Target, a NUDIX domain-containing protein from a Clostridiaceae bacterium: MLQQNCAGGIVFYKKQVLLTQNEKNEWSFPKGRIRGDRTPEQTALDSVLSDTGVNGEILNMAGTTSYEFFSIGRQCPVRNHVIWYTMLSHSDETDAADLHGVVRAVFFDFKEAIKQVTYSQDKSILMMAWQQFTE

Starting nanobody, numbered sequentially along the chain: EVQLVESGGGLVQAGGSLRLSCVASGITIADYLLAWYRQPPGNERDWVATIVDDDTFYADSVKGRFTVSRDNAKNTLYLQMNSLEPEDTATYYCWDFEDNIWGQGTLVTVSS

The two are predicted to dock like this:
Amino acid sequence: MLQQNCAGGIVFYKKQVLLTQNEKNEWSFPKGRIRGDRTPEQTALDSVLSDTGVNGEILNMAGTTSYEFFSIGRQCPVRNHVIWYTMLSHSDETDAADLHGVVRAVFFDFKEAIKQVTYSQDKSILMMAWQQFTE
Amino acid sequence: EVQLVESGGGLVQAGGSLRLSCVASGITIADYLLAWYRQPPGNERDWVATIVDDDTFYADSVKGRFTVSRDNAKNTLYLQMNSLEPEDTATYYCWDFEDNIWGQGTLVTVSS
């Protein structure tokens, strides 16, 4: 089983949360693969910016999630680990980029974001990030 | 003043069930986001379940075993815990999203 490392951002603007929608109508947080000598923090910031046009400011590490999938290109199982950073935005303006299959980028009110986020692991990390953010 | 009071914890055998209650005062829970969290001994608090409007959401570790519900007339949030496992041992907390207020917690111990 191969290990793949990603980093992403859970971005808050007031009580709103930045979500991205893919071509399958699934809502999640912006993230990218950690490549070369880039740090997880740089990866998260760059992925948030490139996917959504949002300039985030890292506040803390929110936690990690992981999932497994079969990679057709590698012809093996892959364990994908994502390091999540809690981020602050000073604006709710977005510019969704098609570069990585991002159809929409939207700041949702937190209650609506919990409903919209597709995967339960993402709901878990959102609830943890919010609890930490409001402390 | 907003207060949340948890109750219903105790010692239970693995495979058993418990129902936790969180009685709220100073708020009307129908209008609020309320959640259950738990803190296993020596660990960080983890999210367990949330009710938003009429929708319920669960952490993967409890999905299918736990049910969150509320009784607006009693201003009470419930957590029905079935098929309990030793890993469910924790202090369970009710949390008010709007005011960032925690209850005092109720201890659940699941023995094998």
């Amino acid at each position: 089983m191969l290990q793949q490392n990603c980093a992403g951002g859970i971005v808050f603007y007031k009580k709103q949360v930045l979500l991205t929608q893919n071509e399958k109508n699934e809502w999640s947080f912006p993230k990218g693969r950690i490549r070369g000598d880039r740090t997880p923090e740089q990866t998260a910031l760059d992925s948030v910016l490139s996917d959504t046009g949002v300039n985030g400011e890292i506040l803390n590490m929110a936690g990690t999630t992981s999932y497994e999938f079969f990679s057709i290109g590698r012809q093996c199982p892959v364990r994908n680990h994502v390091i999540w950073y809690t981020m602050l935005s000073h604006s709710d303006e977005t510019d969704a980029a098609d570069l990585h299959g991002v159809v929409r980028a939207v700041f949702f009110d937190f209650k609506e974001a919990i409903k919209q986020v597709t995967y339960s692991q993402d709901k878990s990390i959102l609830m943890m990030a919010w609890q930490q953010f409001t402390e | 003043e907003v207060q949340l009071v948890e109750s219903g914890g105790g010692l239970v055998q693995a495979g058993g069930s418990l129902r936790l209650s969180c009685v709220a005062s100073g708020i009307t829970i129908a209008d609020y986001l309320l959640a259950w969290y738990r803190q296993p001994p020596g660990n960080e608090r983890d999210w367990v379940a949330t009710i938003v409007d009429d929708d319920t959401f669960y952490a993967d570790s409890v999905k299918g075993r736990f049910t969150v519900s509320r009784d607006n007339a009693k201003n009470t949030l419930y957590l029905q815990m079935n098929s309990l496992e030793p890993e469910d041992t924790a202090t369970y907390y009710c949390w008010d999203f709007e005011d960032n207020i925690w209850g005092q917690g109720t201890l659940v111990t699941v023995s094998s």

The site is largely helical, with the target's greasy F110, I114, M127, M128 and W130 lying among lysines K15, K111, K115 and K123. Every structure and binding effect described here is computed, not measured.

What does Y58→H do in the binder's CDR2? The prediction is essentially unchanged. Either ring only grazes the target's S120, so little seems to be at stake here. The starting sequence remains the working design.

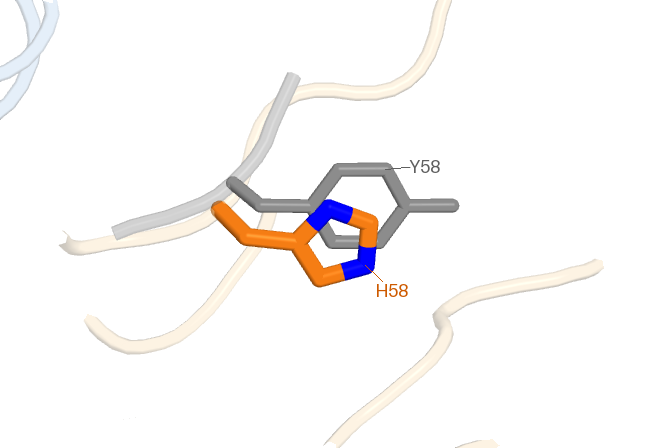
Y58→H, with no target residue near enough to draw; close-ups show old side chains in gray, new ones in orange and target residues in blue. These views use one predicted model apiece and draw its polar contacts as dashes; the discussion ignores those that don't recur across predictions.

What about F57→D + Y58→Q? The pair comes out far behind in the prediction, with no reliable placement on the target. The binder's F57 had rested against the target's I114, K115 and K123. Lysines have long hydrocarbon stems, which a short, charged aspartate would probably cover poorly.

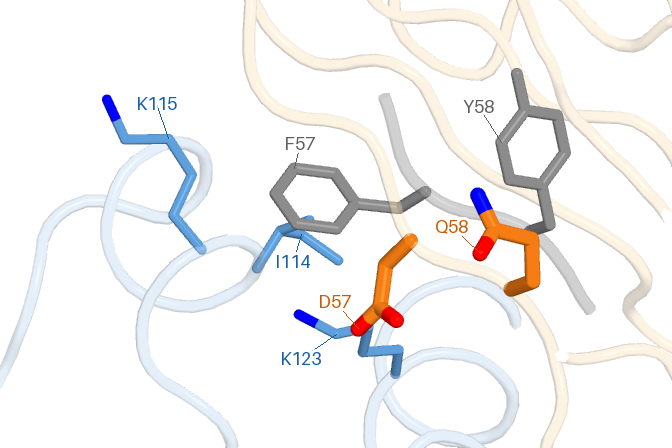
F57→D + Y58→Q beside the target's I114, K115 and K123.

How does F57→Q + A59→H fare? It is expected to hurt badly, and the binding mode is again uncertain. Both steps put a polar group at 57, suggesting a need for nonpolar surface, though histidine could also crowd the spot where A59 skims the target's S124.

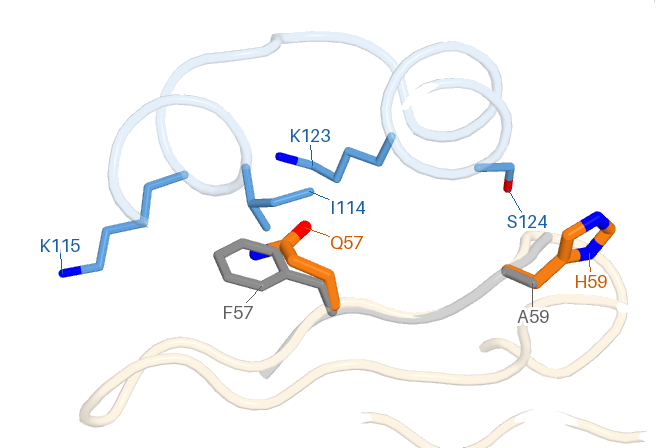
F57→Q + A59→H overlaid on the earlier pose, with the target's I114, K115, K123 and S124.

Does D55→E + F97→Y make a difference? The modelled interface holds about level, and neither replacement is kept. Both acids at 55 merely brush the target's K115. In CDR3, tyrosine preserves phenylalanine's contacts with the target's F110 and W130 and adds K111, without a hydrogen bond.

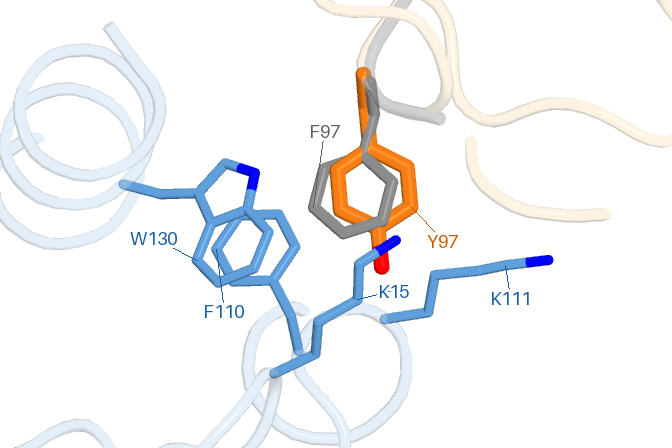
F97→Y among the target's K15, F110, K111 and W130.

What happens with Y32→H + A35→I in CDR1? The modelled interface improves, and both enter the working design. H32 gives up tyrosine's faint contact with the target's K111, while I35, like alanine, only grazes M127. The binder's V52 gains contact with K111 and I114, and its Y37 loses packing against M127. These contacts do not clearly explain the gain.

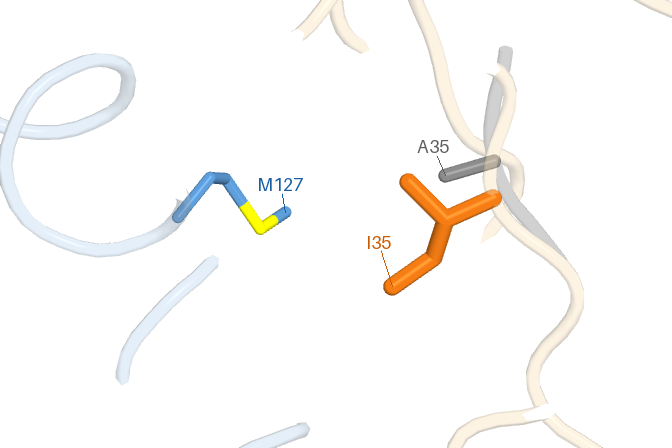
A35→I next to the target's M127.

Where does L33→I + F97→L lead? The prediction stays about even, so the working design stands. I33 retains the target's F110 and K111 and adds I114. L97 holds F110 and W130, trading K15 for M127. Elsewhere, the binder's Y37 loses its hydrogen bond to the M127 backbone while D53 gains a salt bridge to K111, so the changes may cancel.

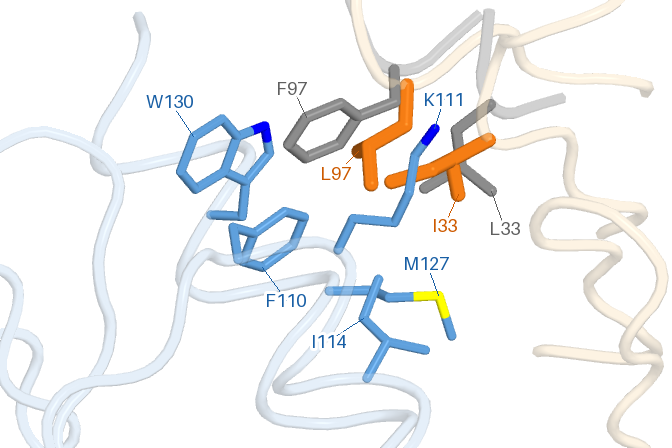
L33→I + F97→L, old binder overlaid on the new pose, with the target's F110, K111, I114, M127 and W130.

And L33→Y + E98→Y? This is expected to hurt severely, leaving no dependable model of the complex. The binder's L33 had nestled against the target's F110 and K111, and its E98 formed a salt bridge with K111. Crowding at 33, the lost charge at 98, or both could be responsible.

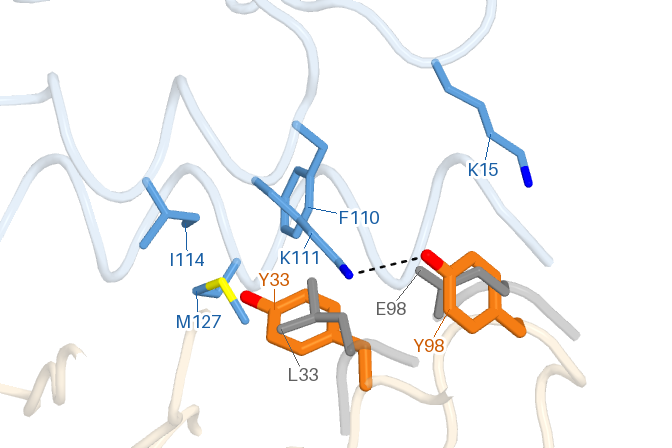
L33→Y + E98→Y near the target's K15, F110, K111, I114 and M127.

What comes of F57→I + F97→Y? The pair comes out ahead in the prediction and joins the working design. The binder shifts: I57 lies against the target's K123 and S124, leaving I114 and K115. Y97 keeps K15, F110 and W130, adds K111, and hydrogen-bonds to D109, which phenylalanine cannot do.

The binder's D55 also gains a salt bridge to K123, and its W47 a backbone hydrogen bond to Q131. Since the earlier Y97 made no hydrogen bond, its value may depend on the new pose.

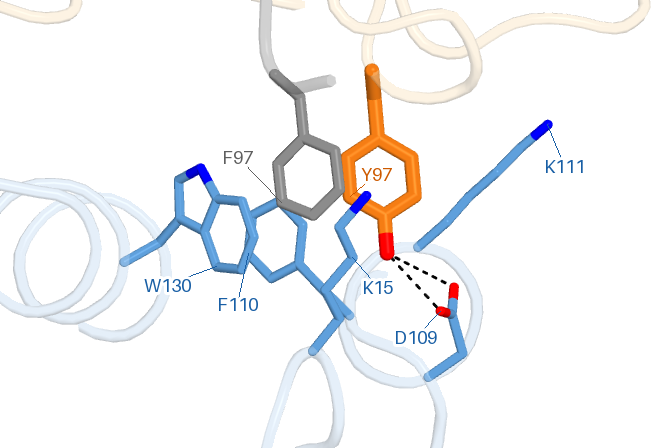
F97→Y with the target's K15, D109, F110, K111 and W130.

What is the effect of D55→I alone? It is expected to help, and is carried forward. Aspartate's salt bridge to the target's K123 gives way to isoleucine lying against both K115 and K123. Covering the lysine stems plausibly offers more than an exposed charge pair does. The binder's L33 also reaches I114.

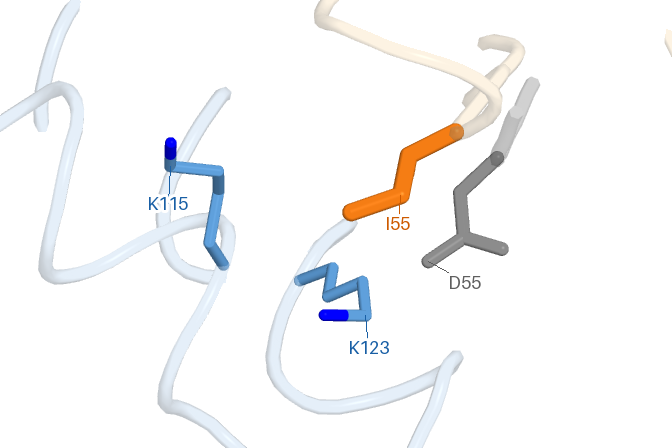
D55→I beside the target's K115 and K123.

How does the complex respond to Y97→N + E98→R? The modelled interface deteriorates sharply, and no trustworthy pose emerges. The replacements remove the ring that bonded to the target's D109 and the acid that paired with K111. Arginine may also be repelled by that lysine.

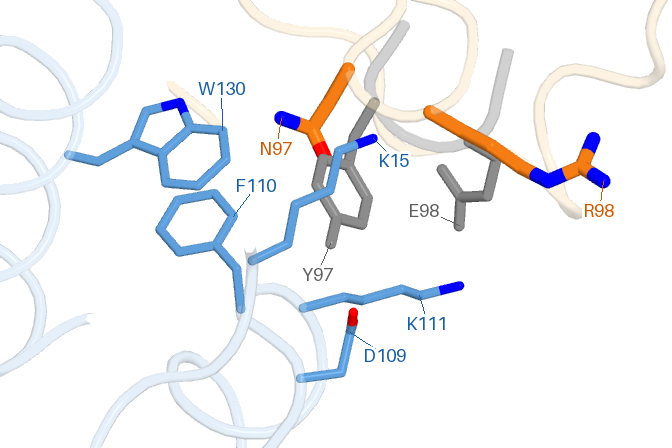
Y97→N + E98→R overlaid on the earlier pose, with the target's K15, D109, F110, K111 and W130.

What follows from D53→Y + I57→Y? The variant falls far behind in the prediction, its placement unresolved. The binder's D53 had supplied a salt bridge to the target's K115, and tyrosine may be too large for I57's place against K123 and S124. This step cannot separate the two effects.

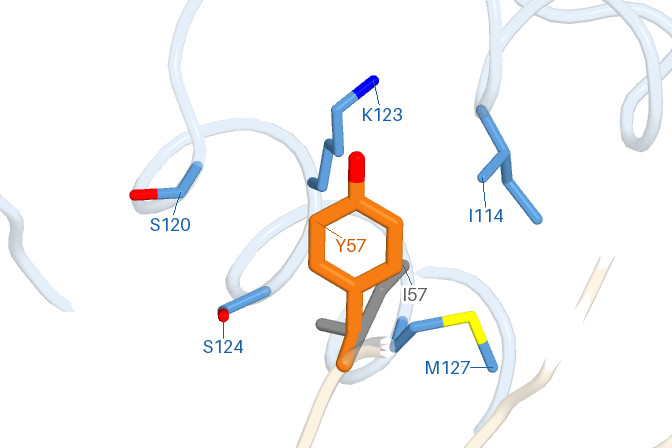
I57→Y overlaid on the earlier pose, with the target's I114, S120, K123, S124 and M127.

What does I35→V + Y97→N bring? It is expected to hurt. Valine maintains the contact that I35 now makes with the target's M127. N97 touches only F110, giving up K15, K111, W130 and the bond to D109, which makes it the likelier cause.

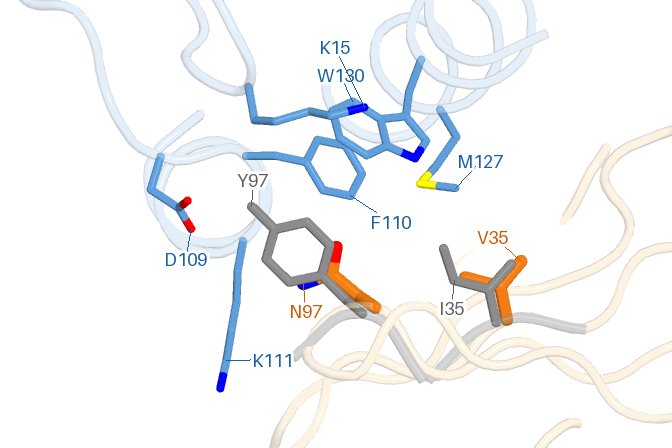
I35→V + Y97→N with the target's K15, D109, F110, K111, M127 and W130.

How about T50→S + Y97→I? The modelled interface deteriorates greatly, and the pose moves. Serine, lacking threonine's methyl group, scarcely reaches the target's M127. I97 meets F110, M127 and W130 but cannot bond to D109, and the binder's L33 loses F110 and I114. Nonpolar contact at 97 seems insufficient to preserve this arrangement.

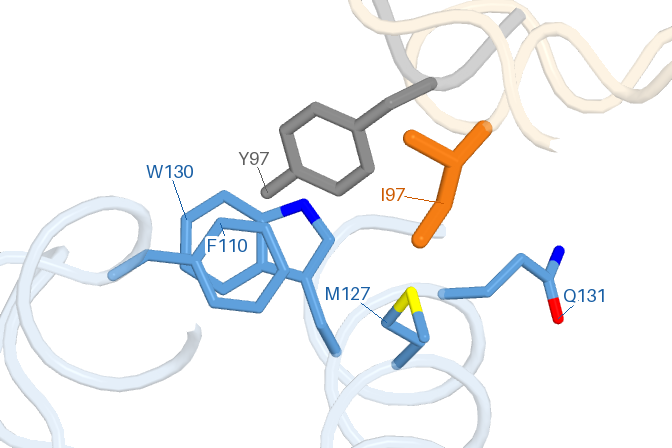
Y97→I, old binder overlaid on the new pose, with the target's F110, M127, W130 and Q131.

What changes with I55→K + Y97→F? The pair lands far behind in the prediction. K55 loses the target's K123 and only brushes K115, perhaps because like charges repel. F97 keeps F110, K111 and W130 but loses K15 and D109, and the binder's L33 again leaves F110 and I114.

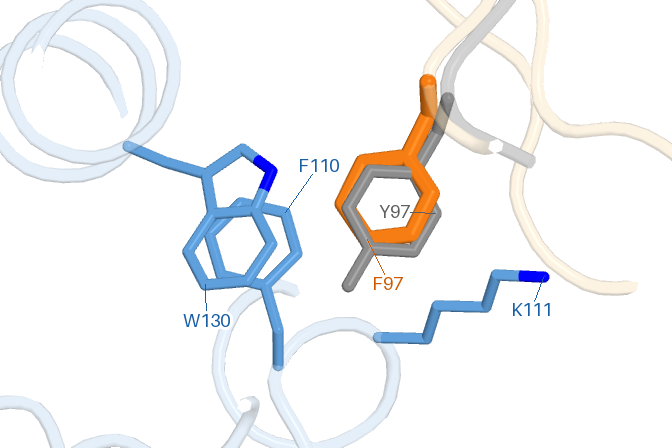
Y97→F, old binder overlaid on the new pose, with the target's F110, K111 and W130.

And V52→I + Y97→F? This too is expected to hurt greatly. I52 touches the target's K111 and K115 just as valine did, while F97 again loses K15 and D109. The shared loss points to tyrosine's hydroxyl, although neither step tests it alone, and the contacts do not explain why these fare worse than I35→V + Y97→N.

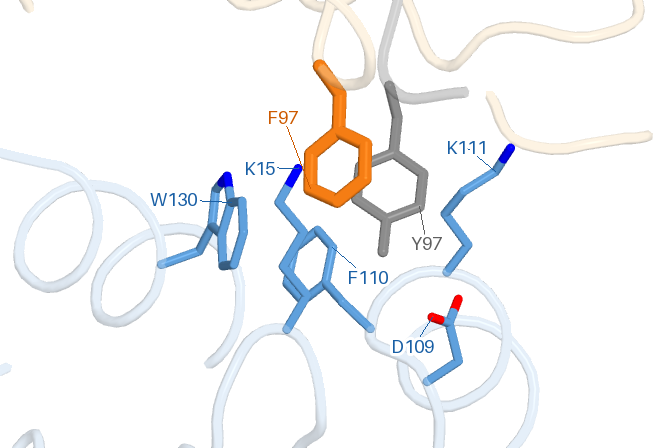
Y97→F among the target's K15, D109, F110, K111 and W130.

What results from D53→Y + Y97→R? The modelled interface deteriorates steeply, with no credible binding mode. The salt bridge from 53 to the target's K115 is no longer possible. Arginine could in principle pair with D109, but it would bring positive charge close to K15 and K111.

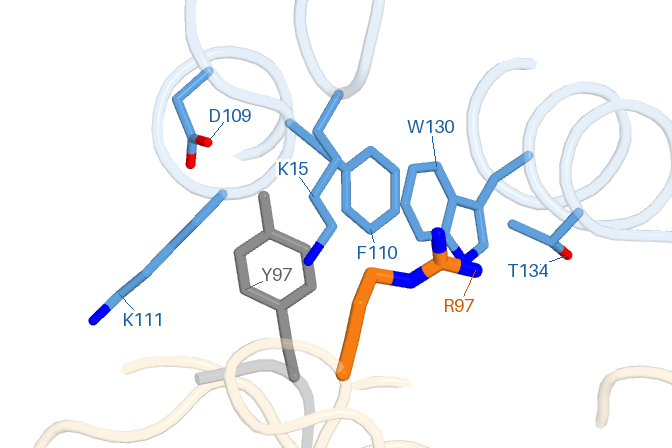
Y97→R overlaid on the earlier pose, with the target's K15, D109, F110, K111, W130 and T134.

How does W95→M + E98→Y turn out? It comes out far behind in the prediction, without a convincing pose. Methionine offers less flat surface than the tryptophan that lay against the target's W130, and tyrosine cannot reproduce E98's salt bridge to K111. Either loss could matter.

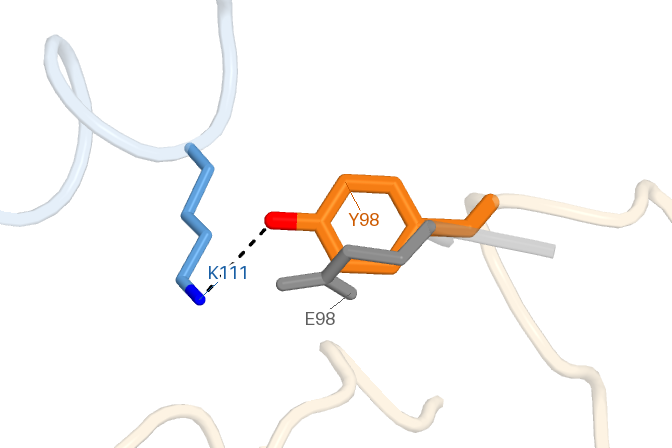
E98→Y beside the target's K111.

The best design carries Y32→H + A35→I + D55→I + F57→I + F97→Y. It comes out far ahead of the start in the prediction, with a confidently modelled interface.

Its sequence: EVQLVESGGGLVQAGGSLRLSCVASGITIADHLLIWYRQPPGNERDWVATIVDDITIYADSVKGRFTVSRDNAKNTLYLQMNSLEPEDTATYYCWDYEDNIWGQGTLVTVSS

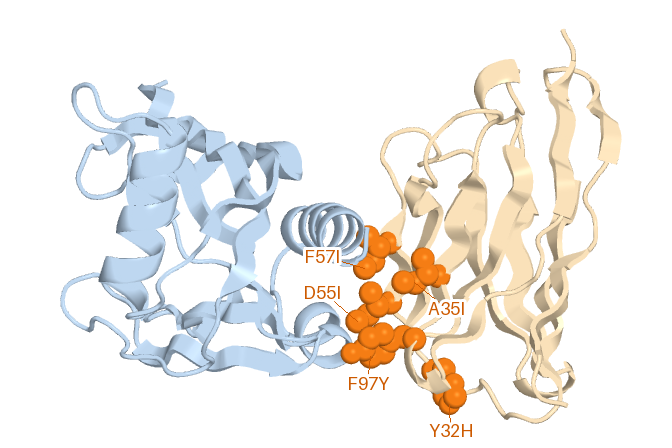
The final complex, target in pale blue and binder in pale orange, with side chains changed from the start as orange spheres.

The predictions favor a binder that covers this target's greasy patches and lysine stems, with a few well-placed polar groups. In CDR3, that means tyrosine at 97, lying against the target's F110 and W130 and bonding to D109, with W95 also meeting W130. In CDR2, it means compact nonpolar side chains at 52, 55 and 57 along the target's K111, K115 and K123. The binder's L33 covers F110 and I114, while its I35, W47 and T50 gather around M127.

The predictions also favor keeping the binder's acids D53 and E98, which pair with the target's K115 and K111. They argue against positive charge at 55, 97 or 98, polar side chains at 57, and giving up Y97 in this pose. Only D55→I is supported by a single-replacement step; the other preferences are inferred from contacts and paired changes.